User: Which surface of the target does this nanobody cover? The target is the phosphocarrier protein HPr of the phosphotransferase system, from Spirochaetaceae.

Target sequence: MREKTITLTNPKGIHARPSAMILKTAENYQSSIQLIKEGEVADAGDIMAILSLGAMHGDEITIRADGPDEDAAIEHLLEVFARRFDDD

Starting nanobody: EVQLVESGGGLVQPGGSLRLSCAASGFTFGYDLMSWVRQAPGKGLEWVSYIIQEFGIINYADSVKGRFTISRDNSKNTLYLQMNSLRAEDTASYYCARNGEYAPSGFVWGQGTLVTVSS

Backbone model:
């Protein structure tokens, strides 16, 4: 199991398009992947759970991956967050 | 300005079918999440189905899986909900909703269309 906490930097927060990008990125991996904000846990395969986190610019998000490809999953998701979902 | 207008509601017998429409203006369908949400009399809101077409994402609440189908016609900028095998518990106001701007306040709602399933 691997975790990494980041601060969300995209101006619009995690709305529909970022949620879909997270889900599509996570689908490439066999590891179970979760987003955690203030104790609320959202499975990366559940768009409504991700949206319900209410994650906005400046919020801390923990990305948790657990499985055979957890390192690759974490690194890919960190890159997606670092790109600010391609300017969202 | 984003606007959503629902239509197609009405009275239908159990086992019947209806198709709801949501005419959208002020944006082009794409990466937006478009959804149907319902509110039964005296109850809270329940999401029914959503679609994010450019990602090929479609999902349904367990209570409607296999009976309802969400779809979009991009040439008409219209979202649809095909409702089959209707039951009394499907009685509700049905709202079209869009998320495409900001979390968590990014949803825009229509005025709703009433569906009554009764003998």
């Amino acid at each position: 199991m691997r975790e990494k906490t980041i601060t969300l930097t995209n101006p619009k927060g995690i709305h529909a398009r970022p949620s879909a990008m997270i889900l599509k990125t996570a689908e490439n991996y066999q590891s179970s992947i979760q987003l955690i904000k203030e104790g609320e846990v959202a499975d990366a395969g559940d768009i409504m759970a991700i949206l319900s986190l209410g994650a906005m610019h400046g919020d801390e998000i923990t990305i948790r991956a657990d499985g055979p490809d957890e390192d690759a999953a974490i690194e890919h998701l960190l890159e997606v967050f670092a790109r600010r979902f391609d300017d969202d | 300005e984003v606007q959503l207008v629902e239509s197609g509601g009405g009275l239908v017998q159990p086992g019947g079918s209806l198709r709801l429409s949501c005419a959208a203006s002020g944006f082009t369908f794409g990466y937006d999440l478009m959804s149907w949400v319902r509110q039964a009399p005296g109850k809270g809101l329940e999401w029914v189905s959503y679609i994010i077409q450019e990602f090929g994402i479609i999902n349904y609440a367990d209570s409607v899986k296999g009976r309802f189908t969400i779809s979009r016609d991009n040439s008409k900028n219209t979202l649809y909900l095909q409702m089959n095998s209707l039951r009394a518990e499907d009685t509700a106001s049905y709202y079209c909703a869009r998320n495409g701007e900001y979390a968590p306040s990014g949803f825009v709602w229509g005025q709703g269309t009433l569906v009554t399933v009764s003998s």

Model: It covers a helical face of HPr that includes Ala16, Arg17, Ala20, Met21, Lys24, Ile47, Met48 and Leu51, along with loop residues Lys12 to His15 and Met56. The patch is largely nonpolar, with several basic side chains. Numbering runs sequentially along each chain, not by an antibody scheme.

All structures here, and all verdicts on whether binding rises, falls or holds, are computed rather than measured. Each mutant is compared with the parent sequence, meaning the best design up to that point.

User: What does N99F do in CDR3?

Model: Predicted binding is reduced. The binder's Asn99 hydrogen-bonds to the backbone of the target's Ala16 and rests against Leu51. Phenylalanine keeps the Leu51 contact and reaches His15, but its ring cannot make that hydrogen bond, which probably explains the loss.

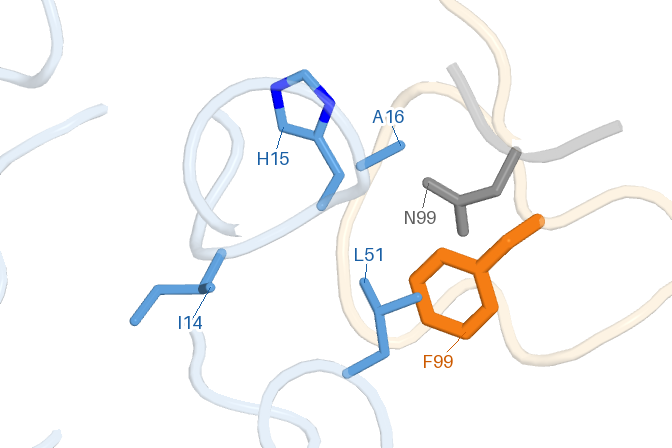
N99F beside target Ile14, His15, Ala16 and Leu51, with the old side chain gray, the new one orange and target residues blue. These views use one predicted model apiece and draw its polar contacts as dashes; the text counts only contacts that most of the models share.

User: And I57M, in CDR2?

Model: It scores below the parent sequence. Ile57 lies against the target's Ala20, Lys24 and Ile47, and methionine trades Ile47 for Leu23. Elsewhere, binder Leu33 picks up Ile47 and binder Glu54 forms a salt bridge with Arg17, yet these do not compensate. A flexible, unbranched chain may fit this spot less well.

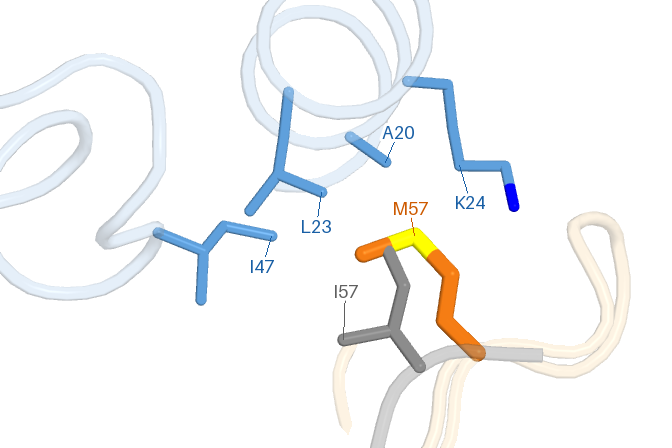
I57M with target Ala20, Leu23, Lys24 and Ile47.

User: What about Y31S in CDR1?

Model: Predicted binding is improved, and Y31S is carried forward. Serine touches the target's Arg17 just as tyrosine does, and the binder's Glu54 gains a salt bridge to that arginine. Removing the ring may give the charges room to pair, though the same bridge does not rescue I57M.

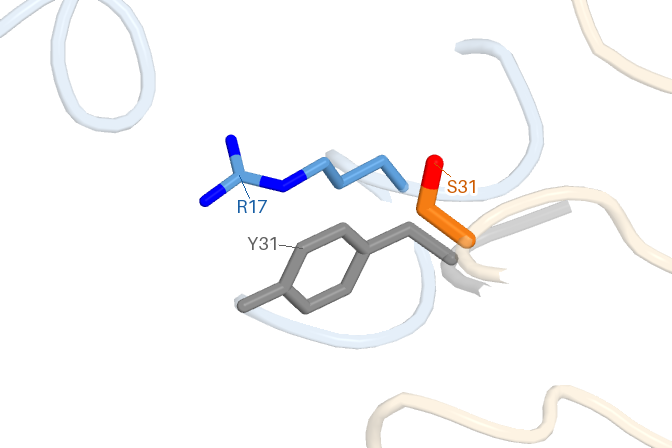
Y31S with target Arg17.

User: How does L33V fare?

Model: The calculation strongly disfavors it. Leu33 in CDR1 contacts the target's Met48, whereas the shorter valine meets Ala16 and Leu51 instead. Binder Phe55 also loses touch with Lys24. Both side chains are hydrophobic, so leucine's reach and shape seem to matter.

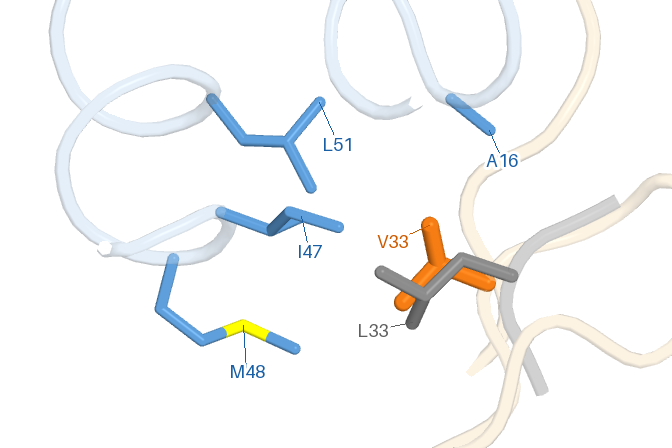
L33V with target Ala16, Ile47, Met48 and Leu51.

User: Y50F removes a hydroxyl in CDR2. What happens?

Model: This mutant scores far below the parent sequence. Tyr50 sits against the target's Ile47 and Met48, while phenylalanine meets Ala20 and Ile47 in a shifted pose. Binder Leu33 gains Ala16 and Ile47, and Val37 gains Met48, but Ser31 leaves Arg17 and Ile52 leaves Ala20 and Ile47. The hydroxyl may help seat the binder, although no hydrogen bond from it to the target is evident.

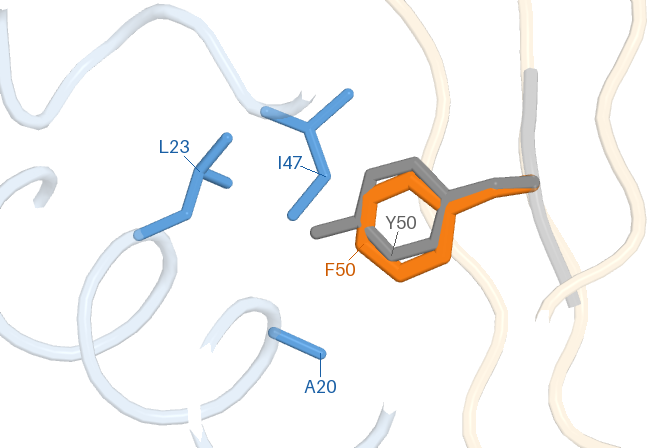
Y50F with target Ala20, Leu23 and Ile47, the old binder overlaid on the new pose.

User: What comes of P104Y in CDR3?

Model: It is favored by the calculation and joins Y31S in the parent sequence. Proline and tyrosine both contact the target's Met56, so the gain involves no new partner. Aromatic rings pair well with methionine, and tyrosine may cover it more fully.

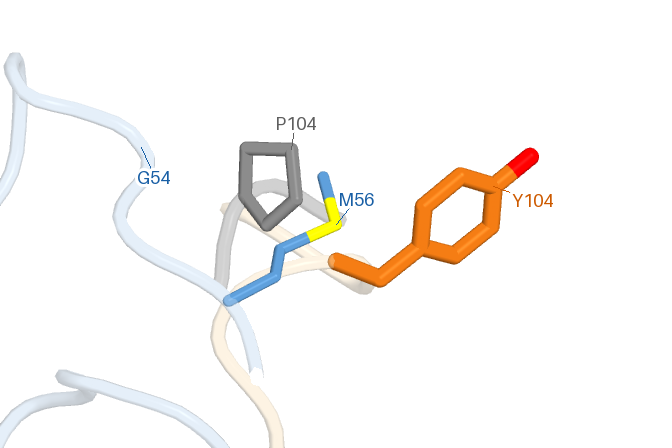
P104Y with target Gly54 and Met56.

User: And G100T, in the same loop?

Model: Predicted binding is reduced. The backbone of the binder's Gly100 hydrogen-bonds to the target's His15, whereas threonine only grazes that residue. Binder Phe107 also loses Met48. Glycine may allow a loop shape that a branched side chain hinders.

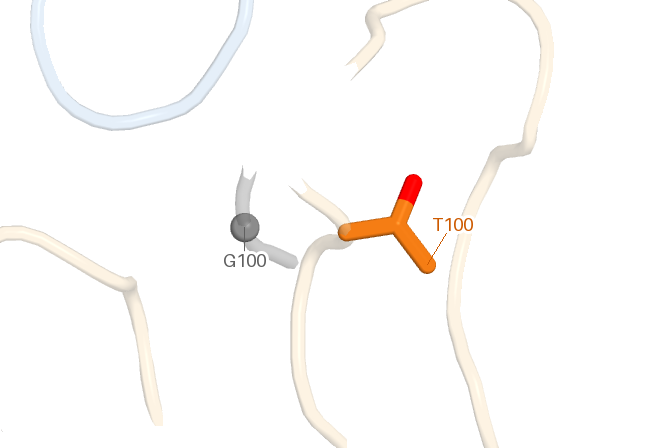
G100T, with no target residue near enough to be drawn.

User: What is the effect of F29S in CDR1?

Model: The mutant scores above the parent sequence, so F29S is kept. Neither phenylalanine nor serine holds a lasting contact with the target. Binder Ile57 gains Leu23, while the salt bridge from binder Glu54 to Arg17 disappears, suggesting that it is dispensable. The benefit looks indirect, and the contacts do not clearly explain it.

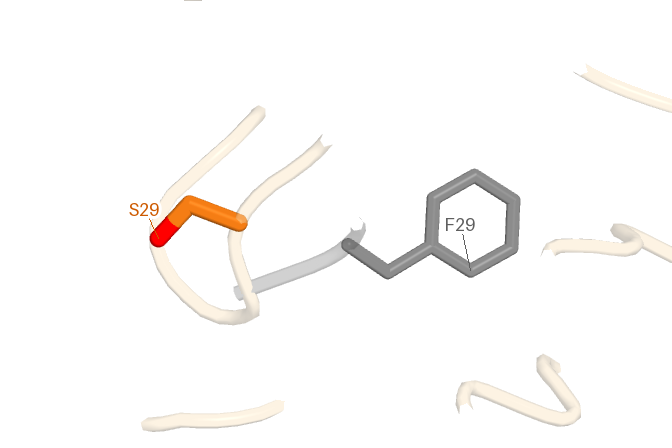
F29S, with no target residue close enough to show.

User: What does I57D do?

Model: Predicted binding is sharply reduced. Ile57 now lies against the target's Ala20, Leu23 and Lys24, and aspartate replaces that packing with a salt bridge to Lys24. The pose shifts: binder Ser31 loses Arg17, Tyr50 loses Met48 and Ile52 loses Ala20, while Leu33, Val37 and Trp47 find new contacts. An exposed charge pair is apparently a poor exchange for nonpolar cover on this helix.

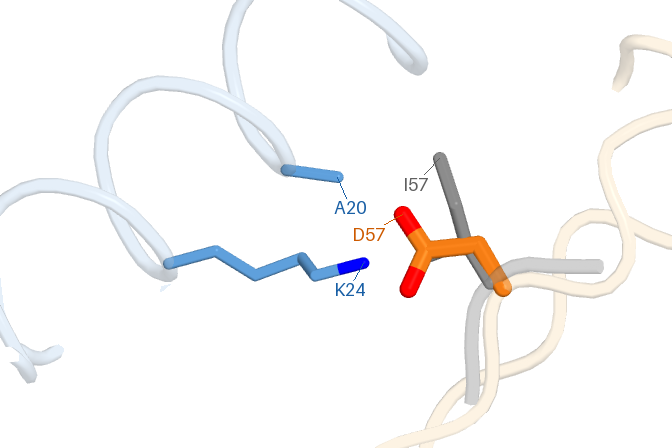
I57D with target Ala20 and Lys24, the old binder superimposed on the new pose.

User: How about F55L, also in CDR2?

Model: It is heavily disfavored by the calculation. Phe55 spans the target's Arg17, Ala20, Met21 and Lys24, and leucine retains only Arg17. Binder Ser31 and Ile52 lose contacts too, despite gains by Leu33 at Leu51 and by Glu101 at Lys12 and His15. A broad ring seems necessary to bridge these turns of helix.

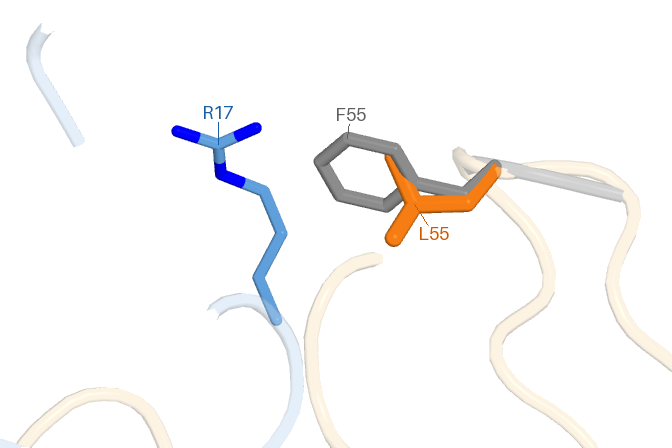
F55L with target Arg17, the old binder placed over the new pose.

User: What happens with I57P?

Model: It scores far below the parent sequence. Where isoleucine contacts the target's Ala20, Leu23 and Lys24, the proline mutant yields no reliable bound structure, so its contacts cannot be described. Proline restricts the backbone and lacks an amide hydrogen, which could distort CDR2.

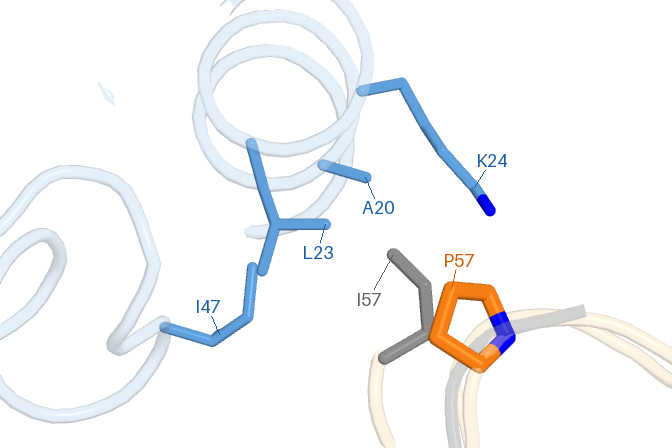
I57P overlaid on the earlier design's pose, with target Ala20, Leu23, Lys24 and Ile47.

User: What does Y50F do now that the parent sequence includes P104Y and F29S?

Model: Predicted binding is again reduced, though less severely. This time phenylalanine keeps tyrosine's contacts with the target's Ile47 and Met48, but binder Phe107 loses Met48. Tyrosine is preferred in both backgrounds, perhaps because its hydroxyl helps organize neighboring side chains.

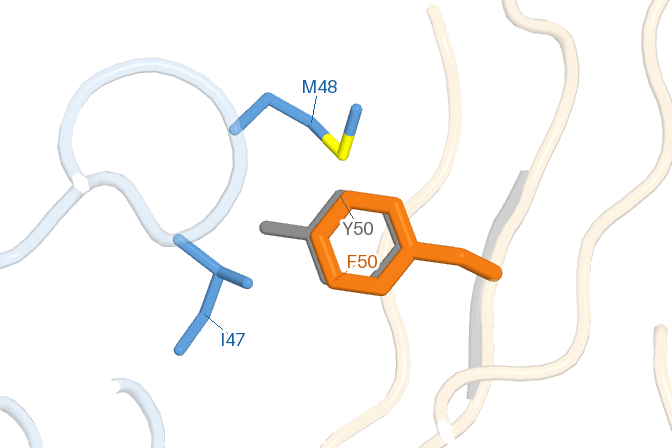
Y50F with target Ile47 and Met48.

User: And Y102L in CDR3?

Model: Predicted binding is essentially unchanged, and the parent sequence keeps Tyr102. Tyrosine rests against the target's Lys12, while leucine merely brushes it, and binder Ala103 loses Ile14. Those contacts appear to contribute little.

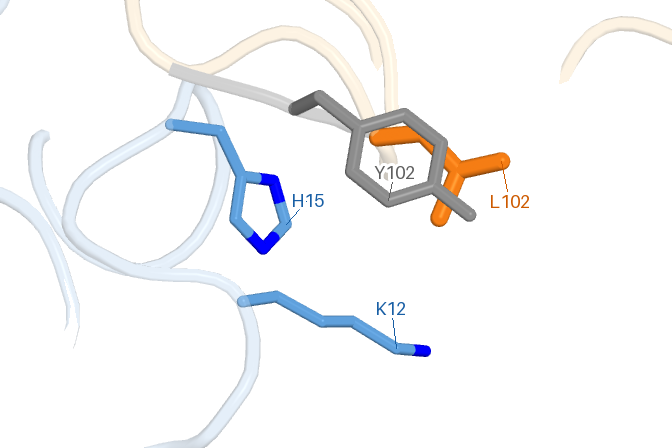
Y102L with target Lys12 and His15.

User: How does D32W in CDR1 compare?

Model: It scores below the parent sequence. Aspartate and tryptophan each make only glancing contact with the target's Ala16. However, binder Asn99 loses its hydrogen bond to Ala16, Gly100 loses its bond to His15, and Ile57 leaves Leu23, while Glu101 gains Lys12. The bulky ring probably disturbs neighboring CDR3 without adding useful packing.

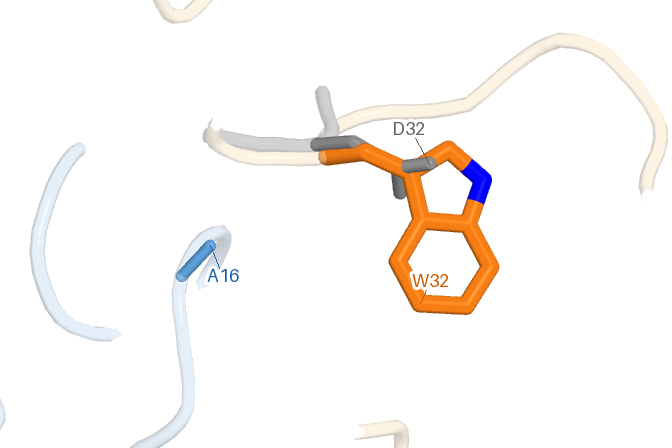
D32W with target Ala16.

User: What about L33R?

Model: The calculation disfavors it by a wide margin. In the current parent sequence, Leu33 lightly touches the target's Ala16, Ile47, Met48 and Leu51. With arginine, no dependable pose emerges. A long, charged side chain is presumably hard to accommodate in such nonpolar surroundings.

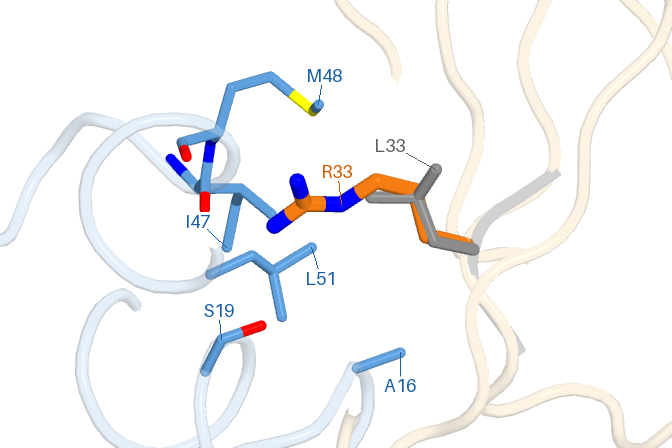
L33R superimposed on the earlier design's pose, with target Ala16, Ser19, Ile47, Met48 and Leu51.

User: What does I57V give?

Model: It scores about level with the parent sequence, which retains Ile57. Isoleucine's contacts with the target's Ala20, Leu23 and Lys24 give way to faint ones with Leu23, Lys24 and Ile47. Unlike methionine, aspartate and proline, valine shares isoleucine's nonpolar, beta-branched shape, which may matter more than the exact contacts.

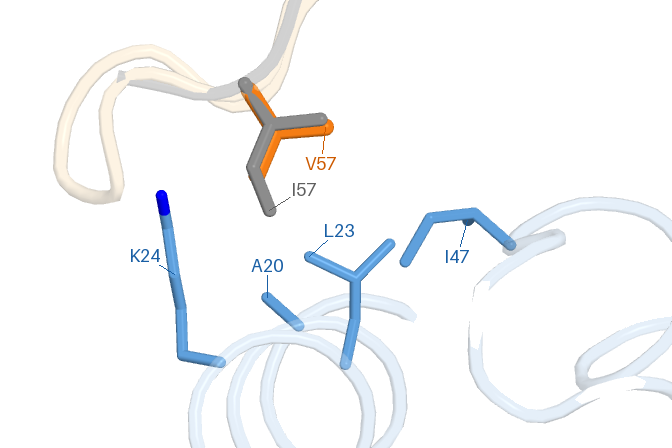
I57V with target Ala20, Leu23, Lys24 and Ile47.

User: And T28I in CDR1?

Model: Predicted binding is improved, and T28I is adopted. Neither residue stays in contact with the target. In CDR3, though, Asn99 settles against the target's Ala16, and Glu101 gains contact with Lys12 and a backbone hydrogen bond to His15. The effect seems indirect, and those Glu101 contacts cannot be the whole story, since they also appear with F55L.

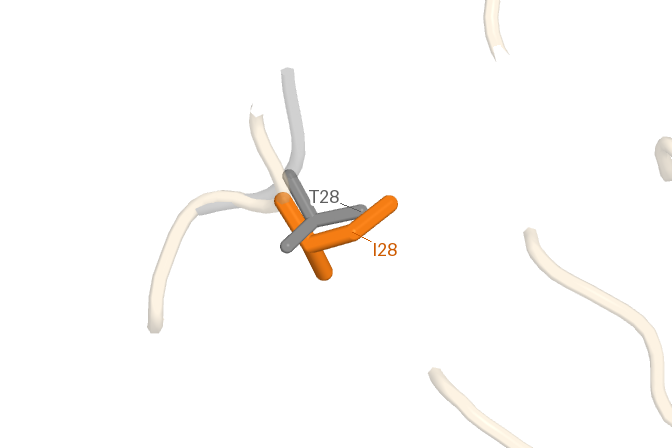
T28I, with no target residue within drawing range.

User: Which design comes out best overall?

Model: The one combining T28I, F29S, Y31S and P104Y. It scores far above the starting nanobody, and its interface is predicted with confidence, although real binding remains unknown.

Final sequence: EVQLVESGGGLVQPGGSLRLSCAASGFISGSDLMSWVRQAPGKGLEWVSYIIQEFGIINYADSVKGRFTISRDNSKNTLYLQMNSLRAEDTASYYCARNGEYAYSGFVWGQGTLVTVSS

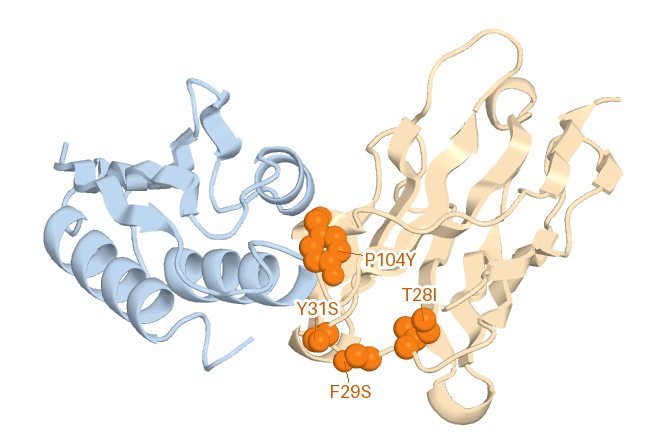
The whole final complex, with the target pale blue, the binder pale orange and side chains that differ from the start as orange spheres.

User: So what does this target want from a binder?

Model: The predictions favor closely fitted nonpolar cover on its helices. Over the target's Arg17, Ala20, Met21 and Lys24, that means the ring of binder Phe55, with isoleucine or valine beside it at 57. Around the target's Ile47 and Met48, it means leucine at 33 and tyrosine at 50. Binder Trp47, Ile52 and Phe107 add packing in the model, though no mutation tests them.

Along the target's Lys12 to Ala16, the predictions favor a hydrogen-bonded CDR3, with asparagine at 99 and glycine at 100. The backbones of binder Glu101 and Ala103 add further bonds, and Glu101 forms a salt bridge with Lys12. Tyrosine at 104 suits the target's Met56, while 102 tolerates leucine. In CDR1, serine is preferred at 31, and Ile28 and Ser29 seem to help without steadily touching the target.

The calculations argue against arginine or valine at 33, aspartate, proline or methionine at 57, leucine at 55 and removal of the hydroxyl at 50. They also disfavor added bulk at 32, 99 or 100, where it accompanies the loss of hydrogen bonds to the target's His15 or Ala16.